An arginine on an exposed loop, flanked by other basic residues, marked the binding site on this six-bladed beta-propeller from Bacteroidales. More arginines on another loop, several aromatic side chains and a hydrophobic helix completed the surface offered to a helical minibinder of 76 residues.

Target sequence: MSRIATLLFIFMLSFFAGNVYGQYSKDGYRFEHKIKAPRVRRPIAHELMLDPQGKHLIVTYSSHPTVVVLYDTNNWLEKATYQIPKWFDLSNSFMGPKGKFLYLDFERYSSKYRRINLQTNEIDTLECYETPRGCIPKEGGVPQKEVYTDDKTYYIAINKRNRRDILVFRKED

Starting binder: DEERKERLLDLFEKHMADQIEVFMLEFREMVEKAGAKNAEEYFRNPENVKKFLKNLKEFIEDLGFLYKDFEEGLRE

All structures and binding outcomes described here were computed, and none was measured in an experiment.

The starting binder used its first and third helices. Asp18 and Glu21 formed salt bridges with that loop arginine, the target's Arg163, while Glu26, Glu61 and Asp62 paired with the target's Arg41, Arg42 or both. Each design was made from, and compared with, the best sequence so far, called the parent sequence.

The first design combined E32Q and F65Y, and predicted binding was essentially unchanged. The binder's Glu32 had only grazed the target's Arg161, so glutamine had little to lose. On the third helix, tyrosine lay against the target's His64 as phenylalanine had, with no evident gain from its hydroxyl.

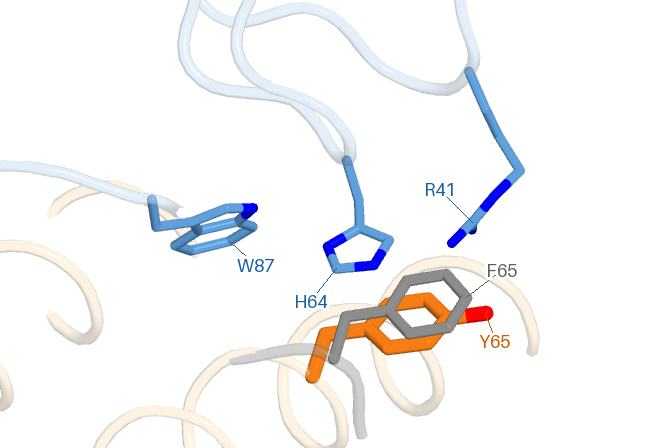
F65Y beside the target's Arg41, His64 and Trp87, with the old side chain gray, the new one orange and target residues blue. Throughout, dashed lines are the polar contacts of just the one model drawn; the discussion ignores those that don't recur across predictions.

With E21R and E32K, the modelled interface deteriorated sharply, and the binder could no longer be placed reliably. Both mutations reversed a charge on the first helix, where Glu21 had paired with the target's Arg163. Repulsion from the basic loop was a plausible cause, although the two effects could not be separated.

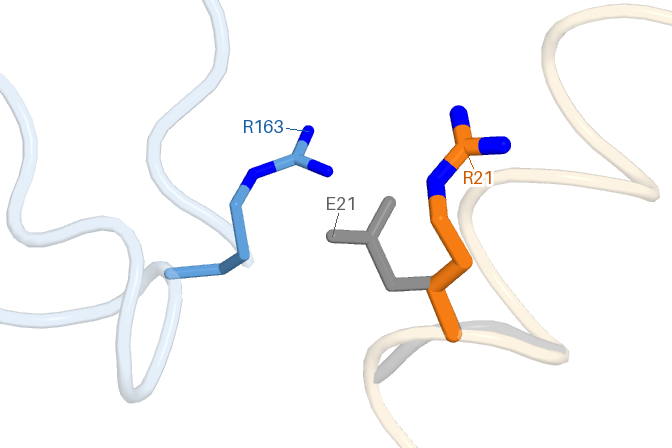
E21R near the target's Arg163, with the variant laid onto the earlier design's pose.

The design carrying E21V and V22R was far less likely to bind, by the model, and also lacked a dependable binding geometry. It removed the Glu21 salt bridge and put a long cation where Val22 had nestled against the target's Ile44 and Arg163. Either change could have been damaging.

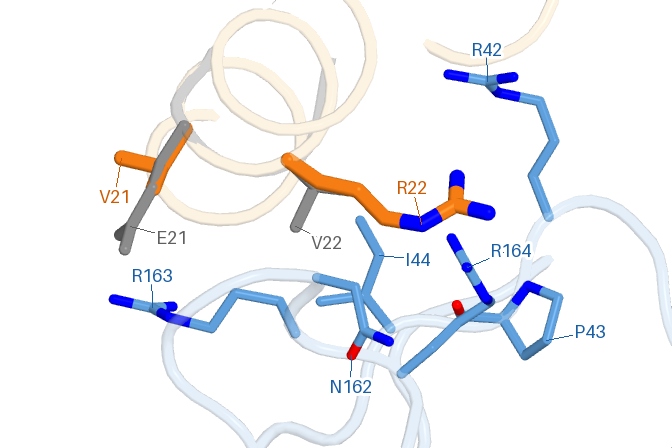
V22R and E21V among the target's Arg42, Ile44, Arg163 and Arg164.

E13M with E61A had a neutral predicted effect. Binder position 13 made no lasting contact with either side chain. Alanine at 61 gave up the salt bridge to the target's Arg41 and the binder shifted, suggesting that this ion pair was dispensable.

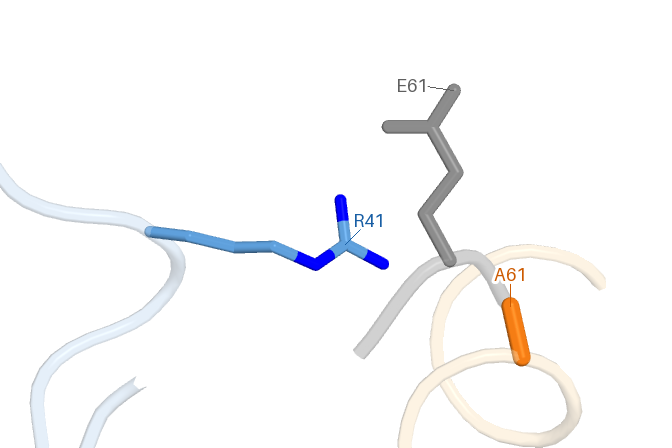
E61A beside the target's Arg41.

H15Y and E26D together left predicted binding about the same. His15, on the first helix, had only brushed the target, whereas tyrosine made a hydrogen bond to the backbone of the target's Phe88. In the shifted complex, the shorter acid at 26 exchanged the target's Arg42 for Arg164. The new contacts brought no net benefit.

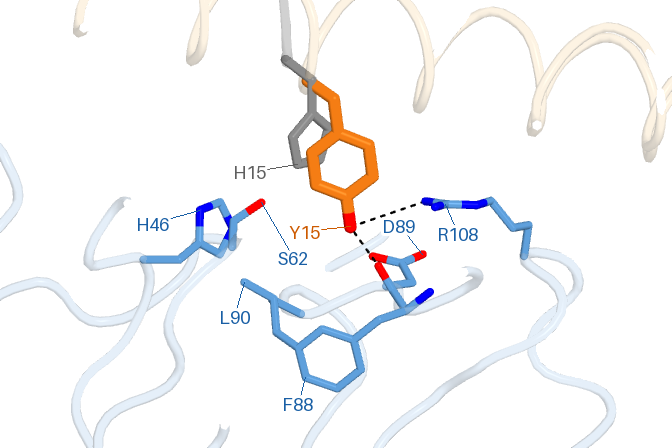
H15Y near the target's His46, Ser62, Phe88 and Asp89.

For F59L with F65L, the modelled interface held steady. Both sites lay on the third helix. Leu59 scarcely reached the target's Arg42, on which phenylalanine had rested, while Leu65 kept the contact with His64. The binder moved, but neither ring appeared essential.

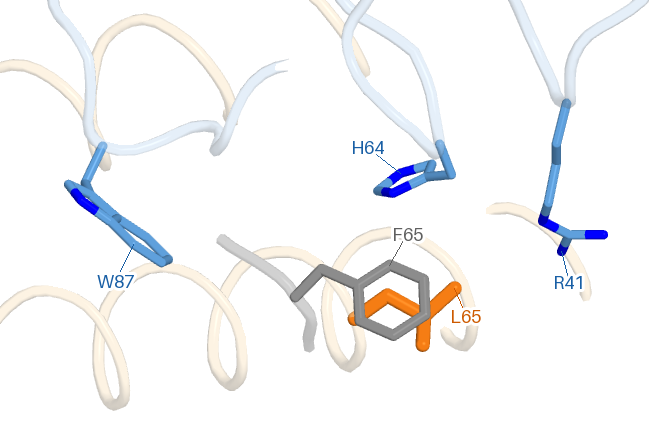
F65L with the target's Arg41, His64 and Trp87.

F12V and I20H gave a design expected to be a weaker binder. Val12 gained a contact with the target's Ile4. His20 stayed against the target's Phe11, as isoleucine had, and added a hydrogen bond to Ser14. However, the binder shifted and lost its hydrogen bonds from Gln19 to the target's Arg42 and from Glu58 to Arg41, which may have outweighed those gains.

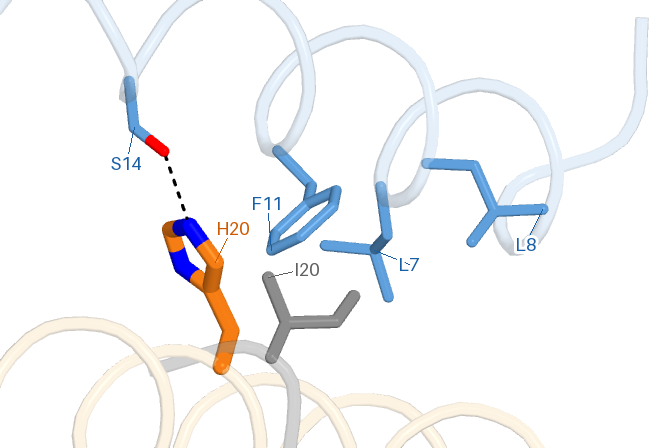
I20H beside the target's Leu7, Leu8, Phe11 and Ser14.

With D62F and G73A, predicted binding improved, and this design became the parent sequence. Asp62, on the third helix, had formed salt bridges with the target's Arg41 and Arg42. Phenylalanine instead packed against both and against His64. Arginine's flat guanidinium group and aliphatic stem make good partners for an aromatic ring, which could explain the gain. Ala73 made no persistent contact but may have stabilized the helix relative to glycine, so the credit could not be assigned to one mutation.

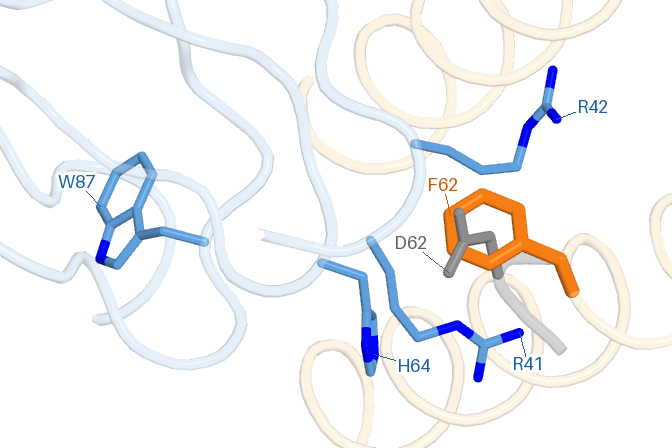
D62F among the target's Arg41, Arg42, His64 and Trp87.

R7Y and L11F, made on this new parent sequence, left predicted binding unchanged. Tyr7 brought an unengaged part of the first helix against the target's Asp89, Arg108 and Tyr109, with a hydrogen bond to the Asp89 backbone. The binder's Phe11 kept leucine's contact with the target's Phe88 but lost that with Asp89. Extra contact here did not translate into an advantage.

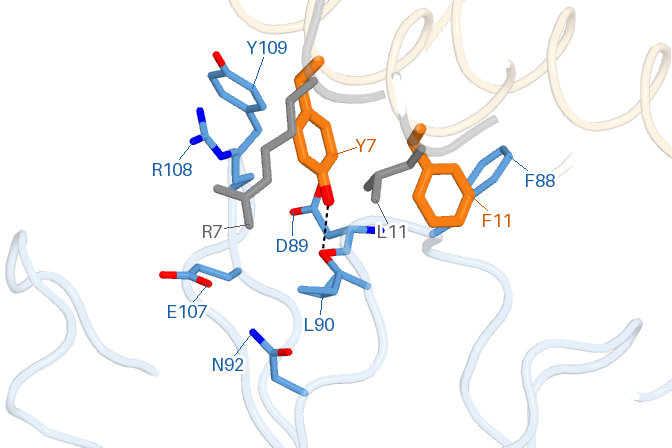
R7Y and L11F near the target's Phe88, Asp89, Arg108 and Tyr109.

The predicted effect of I20L with V22H was strongly negative. Binder position 20 had no stable contact before or after. His22 retained the target's Ile44, but traded valine's packing on Arg163 for packing and a hydrogen bond with Arg164, and the binder shifted. A larger, polar ring probably fitted poorly in the space valine had filled.

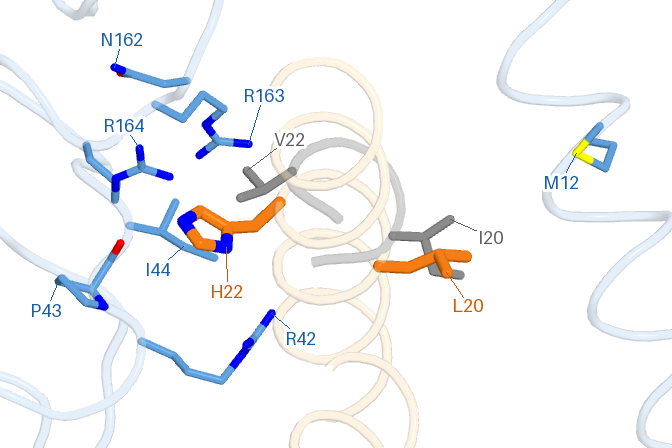
V22H and I20L with the target's Met12, Ile44, Arg163 and Arg164.

L11I and E58D produced a design expected to be a stronger binder, which replaced the parent sequence. Ile11 touched the target's Phe88 and Asp89 more lightly than leucine had. On the third helix, Glu58 had become disengaged, but Asp58 formed salt bridges with the target's Arg41 and Arg42 and a backbone hydrogen bond with Arg41. The binder's Asn55 also gained hydrogen bonds to Arg42. This network was the likelier source of improvement, although neither mutation was tested alone.

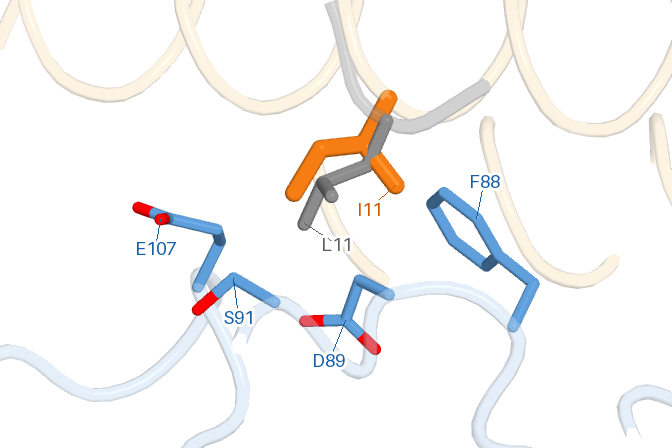
L11I near the target's Phe88, Asp89, Ser91 and Glu107.

On that background, E26D with F59L had no appreciable predicted effect. The binder's Glu26 had bridged the target's Arg42 and Arg164, whereas aspartate reached only Arg164. Leu59 still rested on Arg42, again suggesting that an aliphatic side chain could serve.

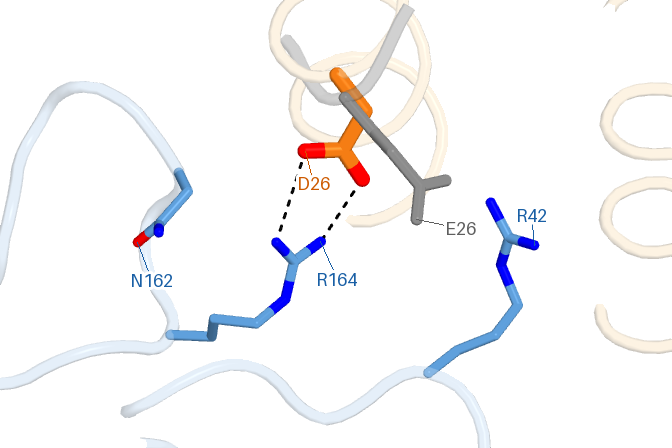
E26D beside the target's Arg42, Asn162 and Arg164.

When E26D was paired with F65I, predicted binding was likewise unchanged. Asp26 again kept only the target's Arg164, and Ile65 lay on His64 where phenylalanine had leaned on Arg41. The parent sequence was retained.

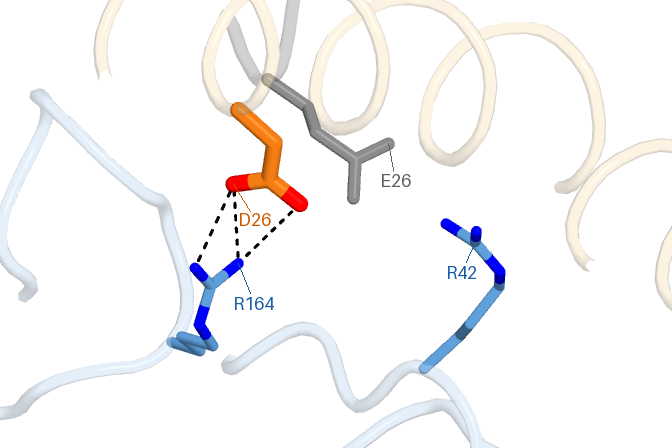
E26D with the target's Arg42 and Arg164.

I11K with V22F was expected to be a much weaker binder. Lys11 left the target's Phe88 and Asp89 and only skimmed nearby residues. Phe22 spread beyond valine's partners onto the target's Arg42, Pro43 and Arg164, but the binder's Gln19 lost its hydrogen bond to the Arg42 backbone and Glu26 lost its Arg164 salt bridge. The bulky ring may have crowded out these neighbors.

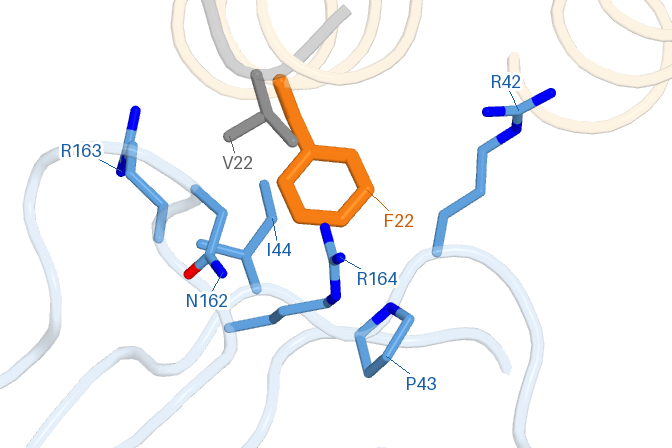
V22F among the target's Arg42, Pro43, Ile44, Arg163 and Arg164.

With I11V and L25D, the modelled interface deteriorated greatly. Val11 moved onto the target's Trp87. Leu25, on the first helix, had lain across the target's Arg161, Asn162 and Arg163, whereas aspartate touched only Arg161 and formed no salt bridge. Lost nonpolar packing was the likelier explanation, and nearby positive charge apparently offered no compensation.

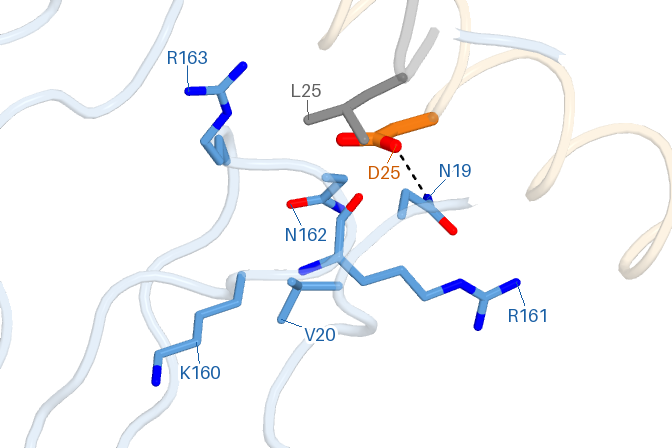
L25D beside the target's Lys160, Arg161, Asn162 and Arg163.

M24F with D58E reduced predicted binding. On the first helix, Phe24 extended methionine's contact with the target's Phe11 to Met12 and Phe15. Glu58, however, hardly reached the target's Arg41, and the binder's Asn55 lost its hydrogen bonds to Arg42. This supported a preference for the shorter acid, though Phe24 could also have contributed.

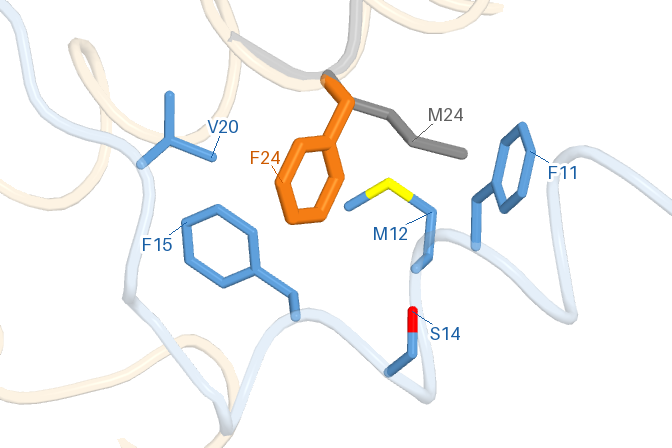
M24F near the target's Phe11, Met12 and Phe15.

The best design overall carried L11I, E58D, D62F and G73A. It was far more likely to bind than the starting sequence, by the model, and its interface was predicted with confidence.

Final binder: DEERKERLLDIFEKHMADQIEVFMLEFREMVEKAGAKNAEEYFRNPENVKKFLKNLKDFIEFLGFLYKDFEEALRE

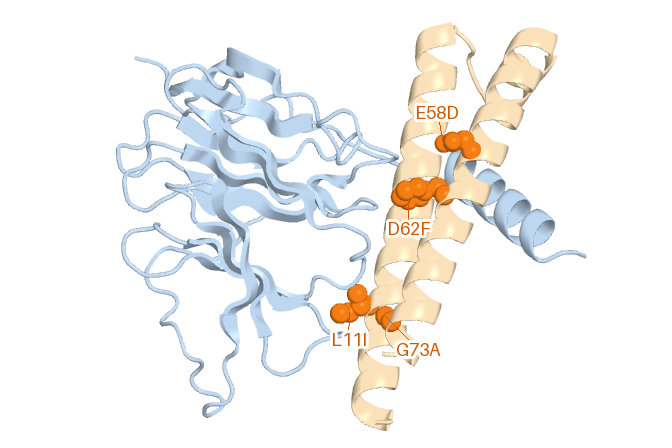
The whole final complex, with the target pale blue, the binder pale orange and side chains that differ from the start as orange spheres.

For this target, the predictions favored a binder that met arginines with both charge and nonpolar surface. On the first helix, that meant acids at 18 and 21 for the target's Arg163, a compact valine at 22 against Ile44, and leucine at 25 across Arg161 to Arg163. On the third helix, it meant a short acid at 58, an asparagine at 55 for hydrogen bonding, and an aromatic ring at 62, gathered around the target's Arg41 and Arg42. Binder position 26 accepted either acid, and 59 and 65 accepted aliphatic as well as aromatic side chains. Since mutations came in pairs, these preferences remained inferences, but the predictions argued against losing the acid at 21, enlarging 22, placing a charge at 25 or lengthening 58, even where a mutation added contacts.